# Designing a minibinder for a bacterial tautomerase domain

The binder covers a stretch of strands, an adjoining loop and one helical flank of a tautomerase cis-CaaD-like domain-containing protein from Pseudomonadota. Every structure and binding effect here, however plausible, is computed rather than measured.

Target sequence: MIPCNCVVQEGQIPDDTAAALRASISEFTERAFGAPAEFSWLAVPERSGFTASAPSTSSIISLRAPRAVSLSEREPLLRELCGIWTDHTKCSLNEIVGVISDPVAE

Starting 87-residue binder: GEESELIVAISDKEKFTNYDKVEAAAEEFVEEFEKDEDVEVEFDSDNPLIYLYAKDSREEILKKIEKVYQKLQKKYKGVQVYAFFLN

Folding the sequences together gives this model.
């Protein structure tokens, strides 16, 4: 399974939208990495998000890849991941921070 | 005093390219706050997601973040800093 950590601001994403979003992201991780997503969904208090020092409506989706992802693979994967988010939530690309991390070295 | 727990993300607000730039900016952000004895930093080098535990109030840590952001923006064009308070 693919760890997916989401940070959202309370009240910004309706529950049924969040459920559909998680299902679509899990389908994406199955296509990209061969395994479903395992979500950690952290809702921070309303108005707890900032861009630099200014209040913002941003969210984070952070995914830990099961293997090292080359630079050339990373861009289209991030574009697709963030596109899924914006398609469901109707936010702009400036309102979602997408992250794909390589596995932790041991 | 007041304490802040927050997640910081570094991104390129215009593109999904130049991941090396985002990684470099994140590492520099971490280095700046590692010097601050009132702030504990947790960071994975392959990920621009940074966890801060600060002895600062929300207002104080936001001022520190703004200062670092201004430095990063000059060096890494297009870089953006996002903060999300957990408390």
């Amino acid at each position: 399974m693919i760890p997916c950590n989401c940070v959202v601001q309370e009240g910004q994403i309706p529950d049924d939208t969040a459920a559909a979003l998680r299902a679509s992201i899990s389908e994406f991780t199955e296509r990209a990495f061969g395994a479903p997503a395992e979500f950690s969904w952290l809702a921070v208090p309303e108005r707890s998000g900032f861009t630099a020092s200014a209040p913002s409506t941003s969210s984070i989706i952070s995914l830990r890849a099961p293997r090292a992802v080359s630079l050339s693979e990373r861009e289209p994967l991030l574009r697709e991941l963030c596109g899924i988010w914006t398609d469901h939530t109707k936010c702009s690309l400036n309102e979602i921070v997408g992250v794909i991390s390589d596995p932790v070295a041991e | 005093g007041e304490e802040s727990e927050l997640i910081v993300a570094i991104s390129d607000k215009e593109k999904f390219t130049n991941y090396d730039k985002v990684e470099a900016a994140a590492e520099e952000f971490v280095e700046e706050f590692e010097k601050d004895e009132d702030v504990e930093v947790e960071f994975d080098s392959d990920n621009p997601l940074i966890y801060l535990y600060a002895k600062d109030s929300r207002e104080e840590i936001l001022k520190k973040i703004e200062k670092v952001y201004q430095k990063l923006q000059k060096k890494y064009k297009g870089v953006q800093v996002y903060a999300f308070f957990l408390n």

All mutations are in the binder. Each variant is built from, and compared with, the best design so far, called the incumbent.

1. Say we put alanine in place of Val81 and phenylalanine in place of Tyr82, in strand 4. Gain, loss or no real change? A predicted loss. Position 81 keeps its backbone hydrogen bond to target Ala52, and the ring still meets target Thr51, Ser58 and Val97, so the contacts leave this unexplained.

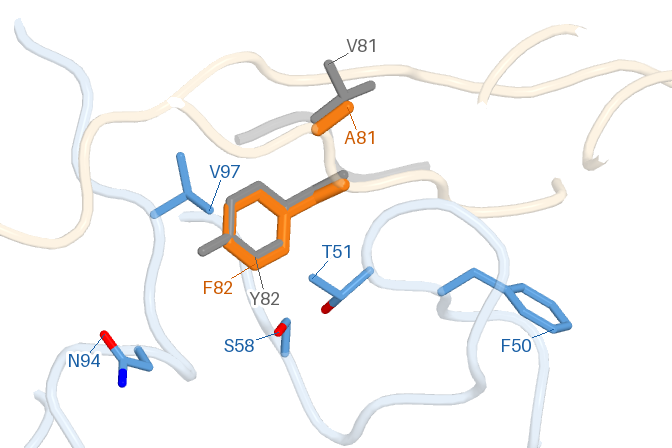
Phe82 and Ala81 near target Thr51, Ser58 and Val97, with old side chains gray, new ones orange and target residues blue. Each close-up shows one of several predicted models, with close polar atoms joined by dashes; some don't hold up in repeat predictions, and the text doesn't count them.

2. How would binding shift with isoleucine in place of Leu62 and arginine in place of Leu86? It would probably hold steady. Ile62, in helix 2, keeps target Phe50 and adds Ser53, while loop position 86 stays peripheral. Binder Val81 loses its backbone bond, perhaps offsetting any gain.

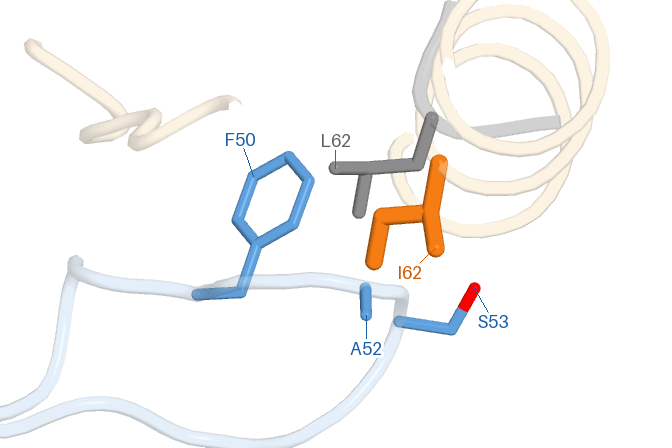
Isoleucine in place of Leu62, beside target Phe50, Ala52 and Ser53.

3. What verdict would you give aspartate in place of Ser11, glutamine in place of Tyr69 and serine in place of Ala83? Favourable; predicted binding rises. Asp11, in strand 1, sits closer against target Val97, Gln69 eases off target Ala52, and Ser83 preserves the backbone bond to target Phe50. Credit cannot be divided, and all three carry forward.

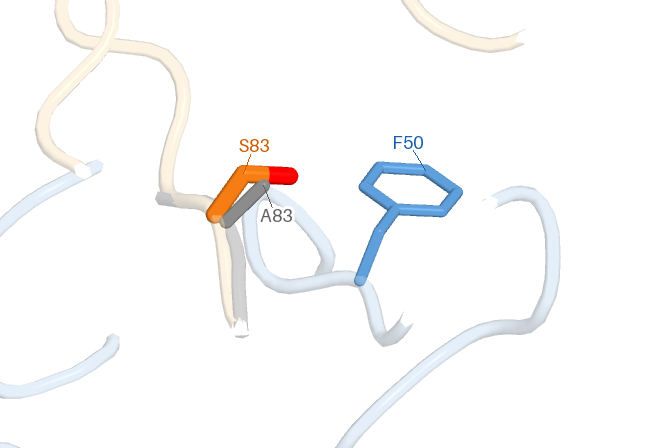
Serine in place of Ala83, beside target Phe50.

4. With threonine in place of Asn47 and glutamine in place of Pro48, how does the binder compare? It is predicted to bind better, and both mutations stay. At the entrance to strand 3, glancing contacts become firm: Thr47 meets target Asn5 and makes a backbone hydrogen bond with Ser62, while Gln48 rests against target Val99 and Ser101. Binder Asp46 also gains a salt bridge to target Arg64.

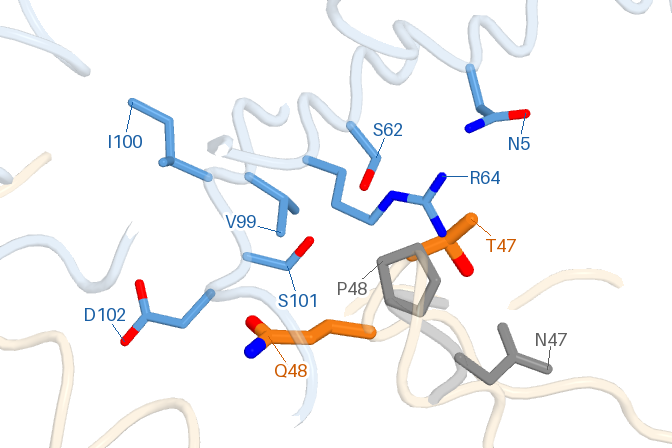
Gln48 and Thr47 near target Asn5, Ser62, Val99 and Ser101.

5. True or false: leucine in place of Ile10, valine in place of Tyr82 and arginine in place of Leu86 weaken binding. False; the prediction hardly moves. Val82 trades target Ser58 for Thr51 and keeps Val97, suggesting that a ring is dispensable here. The other two positions remain marginal.

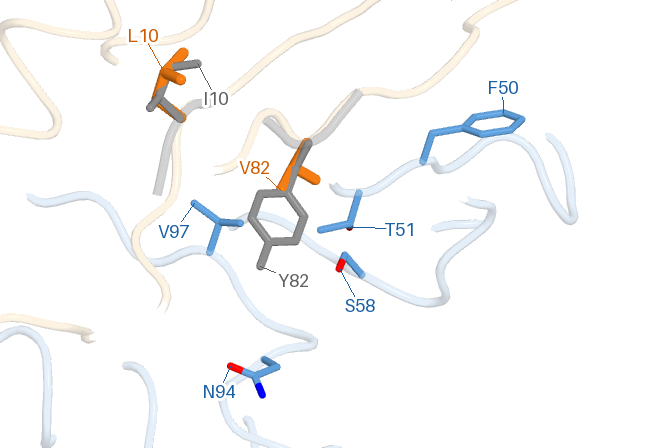
Val82 and Leu10 with target Thr51, Ser58 and Val97.

6. Suppose we install methionine in place of Gln80 and leucine in place of Phe85. Gain, loss or neither? Neither, as modelled. Met80 only grazes target Thr51, but Leu85 retains the backbone bond to target Ser48 and the contact with Phe50, which may be what counts at this end of strand 4.

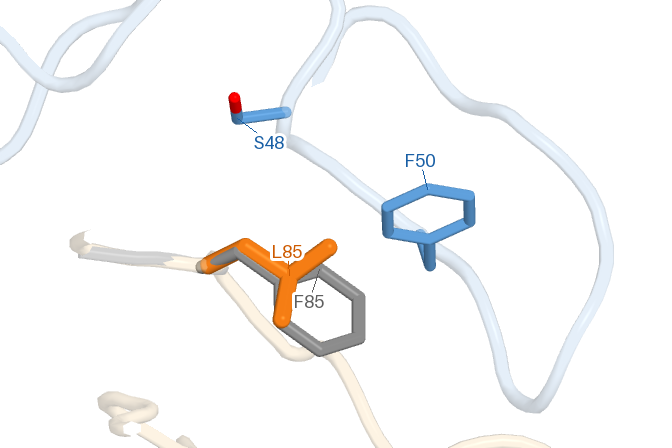
Leucine in place of Phe85, beside target Ser48 and Phe50.

7. How would binding respond to glutamate in place of Asp11, arginine in place of Lys15 and threonine in place of Tyr82? Probably very little. Glu11 and Thr82 both keep target Val97, and Thr82 hydrogen-bonds to target Thr51. In the loop, Arg15 still bonds to the target backbone at Leu93, though no longer at Ile96.

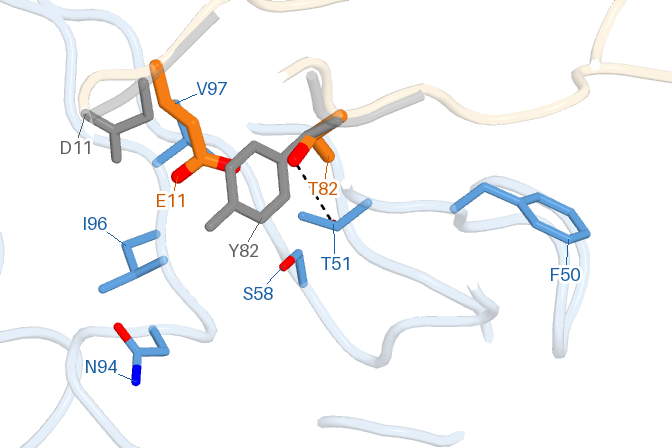
Thr82 and Glu11 near target Thr51, Ile96 and Val97.

8. How would you judge alanine in place of Asp11, lysine in place of Tyr19 and asparagine in place of Thr47? Unfavourable; predicted binding falls. Ala11 scarcely reaches target Val97. Lys19, in helix 1, forfeits a bond to the backbone of target Ile100 and brings positive charge near Arg74, plausibly repelling it. Asn47 still bonds to target Ser62, but any of the three could contribute.

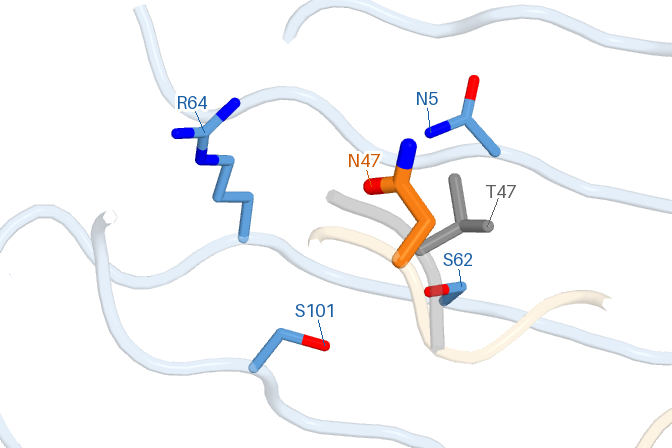
Asparagine in place of Thr47, near target Asn5 and Ser62.

9. After valine in place of Thr17 and arginine in place of Ser83, where does the binder stand? Far below the incumbent in predicted binding. Val17 and Arg83 actually add contact, with target Glu75 and with Phe50 and Ala52 respectively, while binder helix 2 loses some. Bulky arginine may crowd the paired strands, but the contacts do not establish this.

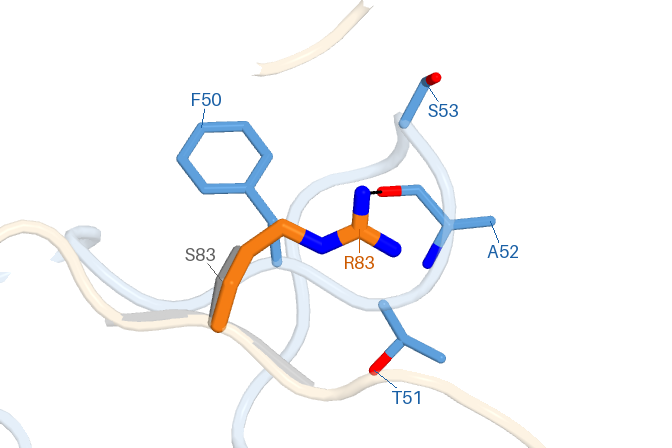
Arginine in place of Ser83, beside target Phe50 and Ala52.

10. True or false: isoleucine in place of Phe16 and threonine in place of Asp20 weaken binding. True, and greatly, in the prediction. Phe16 nestles among the target's helical residues Glu75, Leu78, Arg79, Cys82 and Leu93, whereas Ile16 reaches only Glu75. Thr20 lets go of target Leu71, and the binder shifts position. The ring probably serves as an anchor, though it is not tested alone.

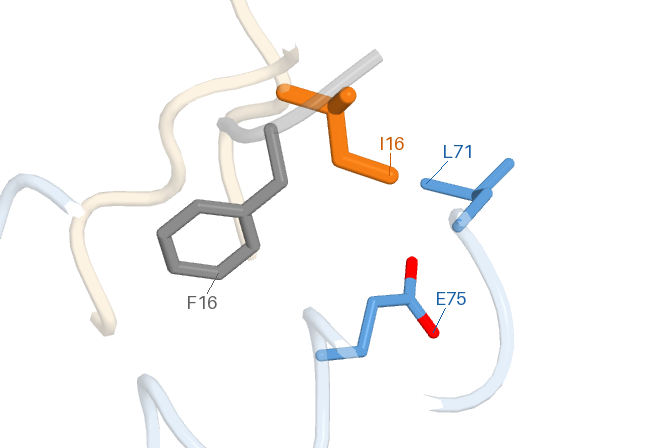
Isoleucine in place of Phe16 near target Leu71 and Glu75, with the old binder overlaid on the new pose.

11. Say we introduce glutamine in place of Ile10, asparagine in place of Ser45 and arginine in place of Gln48. Gain, loss or no change? A large predicted loss. The binder can no longer be placed reliably, so no new contacts explain it. Arg48 might fit poorly against target Val99 and Ser101, or polar Gln10 might unsettle the binder's fold.

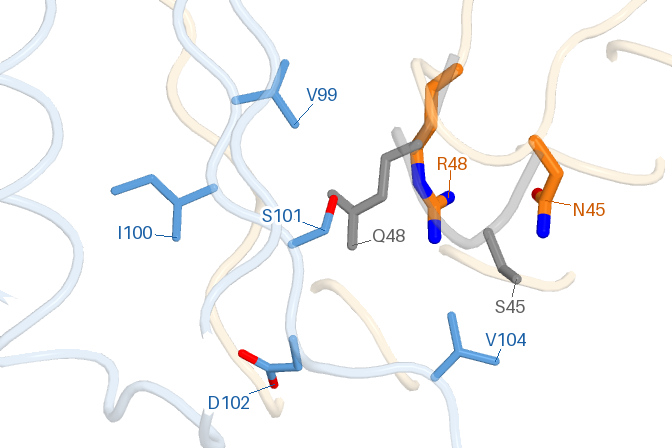
Arg48 and Asn45 with target Val99, Ser101 and Val104.

12. What would asparagine in place of Lys15, asparagine in place of Thr47 and isoleucine in place of Val81 do to binding? It would likely weaken. Asn15, perhaps too short, loses the bonds to target Leu93 and Ile96. Asn47 leaves target Asn5, and binder Asp46 loses its salt bridge. Ile81 keeps its backbone pairing.

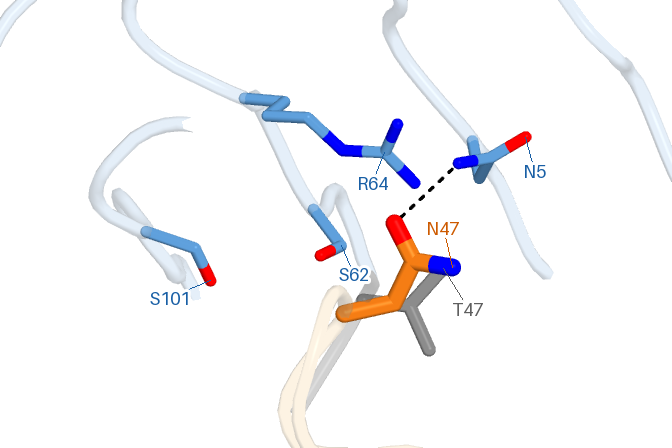
Asparagine in place of Thr47, near target Asn5, Ser62 and Arg64.

13. What is your verdict on lysine in place of Thr17 and threonine in place of Phe85? Neutral; predicted binding is flat. Lys17 forms a salt bridge with target Glu75 but also approaches positive Arg79, and the effects may cancel. Thr85 preserves the pairing with target Ser48 and the contact with Phe50.

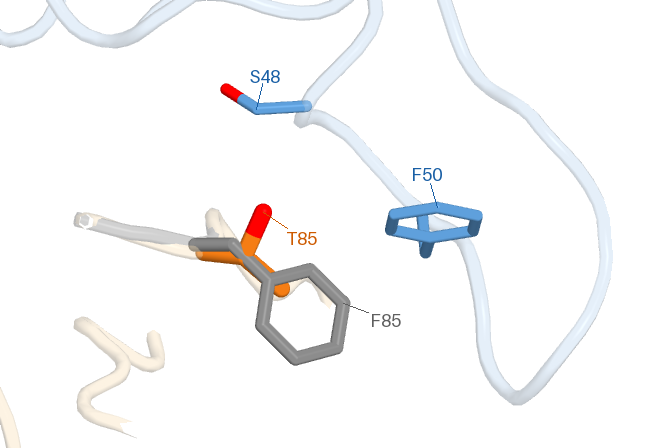
Threonine in place of Phe85, beside target Ser48 and Phe50.

14. Given methionine in place of Leu49 and leucine in place of Glu66, how does the binder compare? It is expected to bind better, and both mutations carry forward. Met49 keeps target Ile60 and extends to Val7, a hydrophobic pair that should suit its flexible, nonpolar chain. Leu66 replaces a hydrogen bond to target Ser53 with close packing, and helix 2 gains contacts nearby. Either mutation could be responsible.

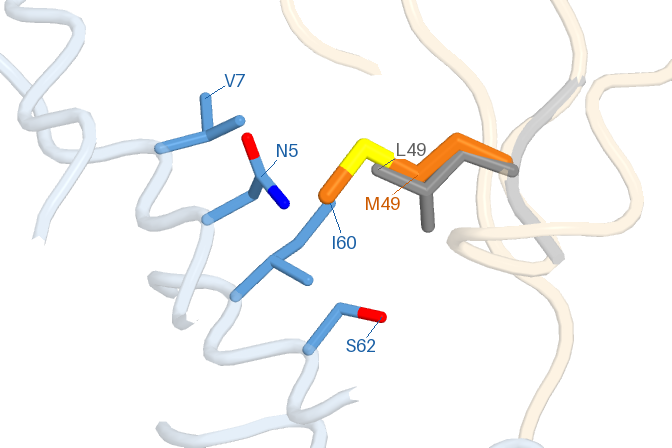
Methionine in place of Leu49, beside target Val7 and Ile60.

15. True or false: glutamate in place of Asp46 and lysine in place of Phe84 weaken binding. True; the predicted drop is large, even though Glu46 makes a salt bridge with target Arg64. Phe84 fills a pocket lined by target Val7, Gln9, Val44, Gly49, Ser58, Ser59 and Ile60. Lys84 abandons much of that lining and probably pays for burying a charge.

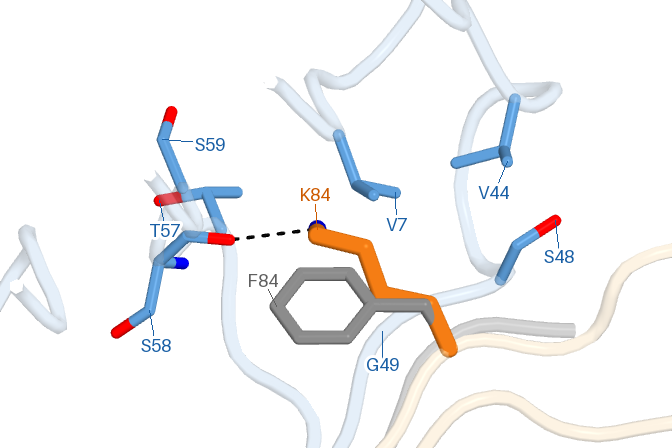
Lysine in place of Phe84, near target Val7, Val44 and Ser58.

16. Suppose we try arginine in place of Lys15 and tyrosine in place of Phe84. Gain, loss or neither? A predicted loss. Tyr84 keeps most of the pocket and hydrogen-bonds to target Ser58. Arg15, tolerated in variant 7, here loses its hold on the target, and neighbouring binder Phe16 slips off target Leu93. The hydroxyl therefore cannot be blamed with certainty.

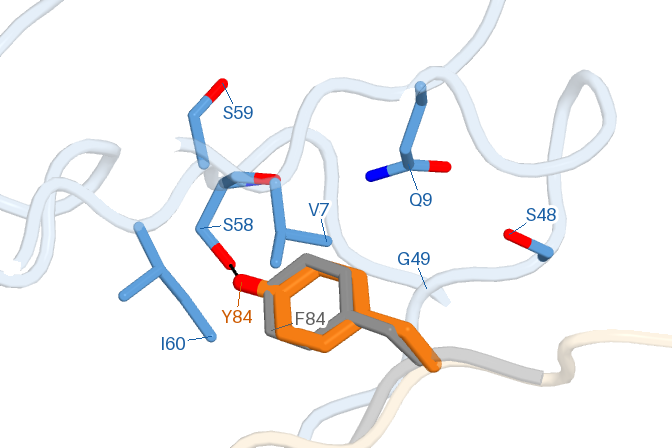
Tyrosine in place of Phe84, near target Val7, Gln9, Ser58 and Ile60.

Variant 14 is the best overall, with a confidently modelled interface and far better predicted binding than the start. It carries Asp11, Thr47, Gln48, Met49, Leu66, Gln69 and Ser83.

Final sequence: GEESELIVAIDDKEKFTNYDKVEAAAEEFVEEFEKDEDVEVEFDSDTQMIYLYAKDSREEILKKILKVQQKLQKKYKGVQVYSFFLN

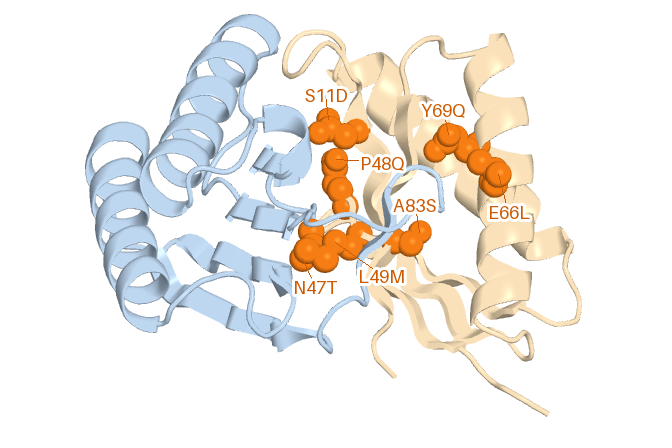
The final complex, with the target pale blue, the binder pale orange and side chains that differ from the start as orange spheres.

For this target, the predictions favour backbone pairing of binder positions 81, 83 and 85 with target Ala52, Phe50 and Ser48. They favour phenylalanine at 84 for the pocket and at 16 for the helical flank, supported by Lys15 reaching the target backbone and Tyr19 against target Arg74.

Around these anchors, the preferred set is an acidic residue at 11, Thr47 and Gln48 on the target's strands, nonpolar Met49 and Leu66, and a small residue at 83. Positions 82, 85 and 86 tolerate variety.

Since mutations come in groups, the cautions are inferences: avoid shrinking the side chains at 15 and 16, replacing Val81, restoring Asn47, or placing positive charge at 19, 48, 83 or 84.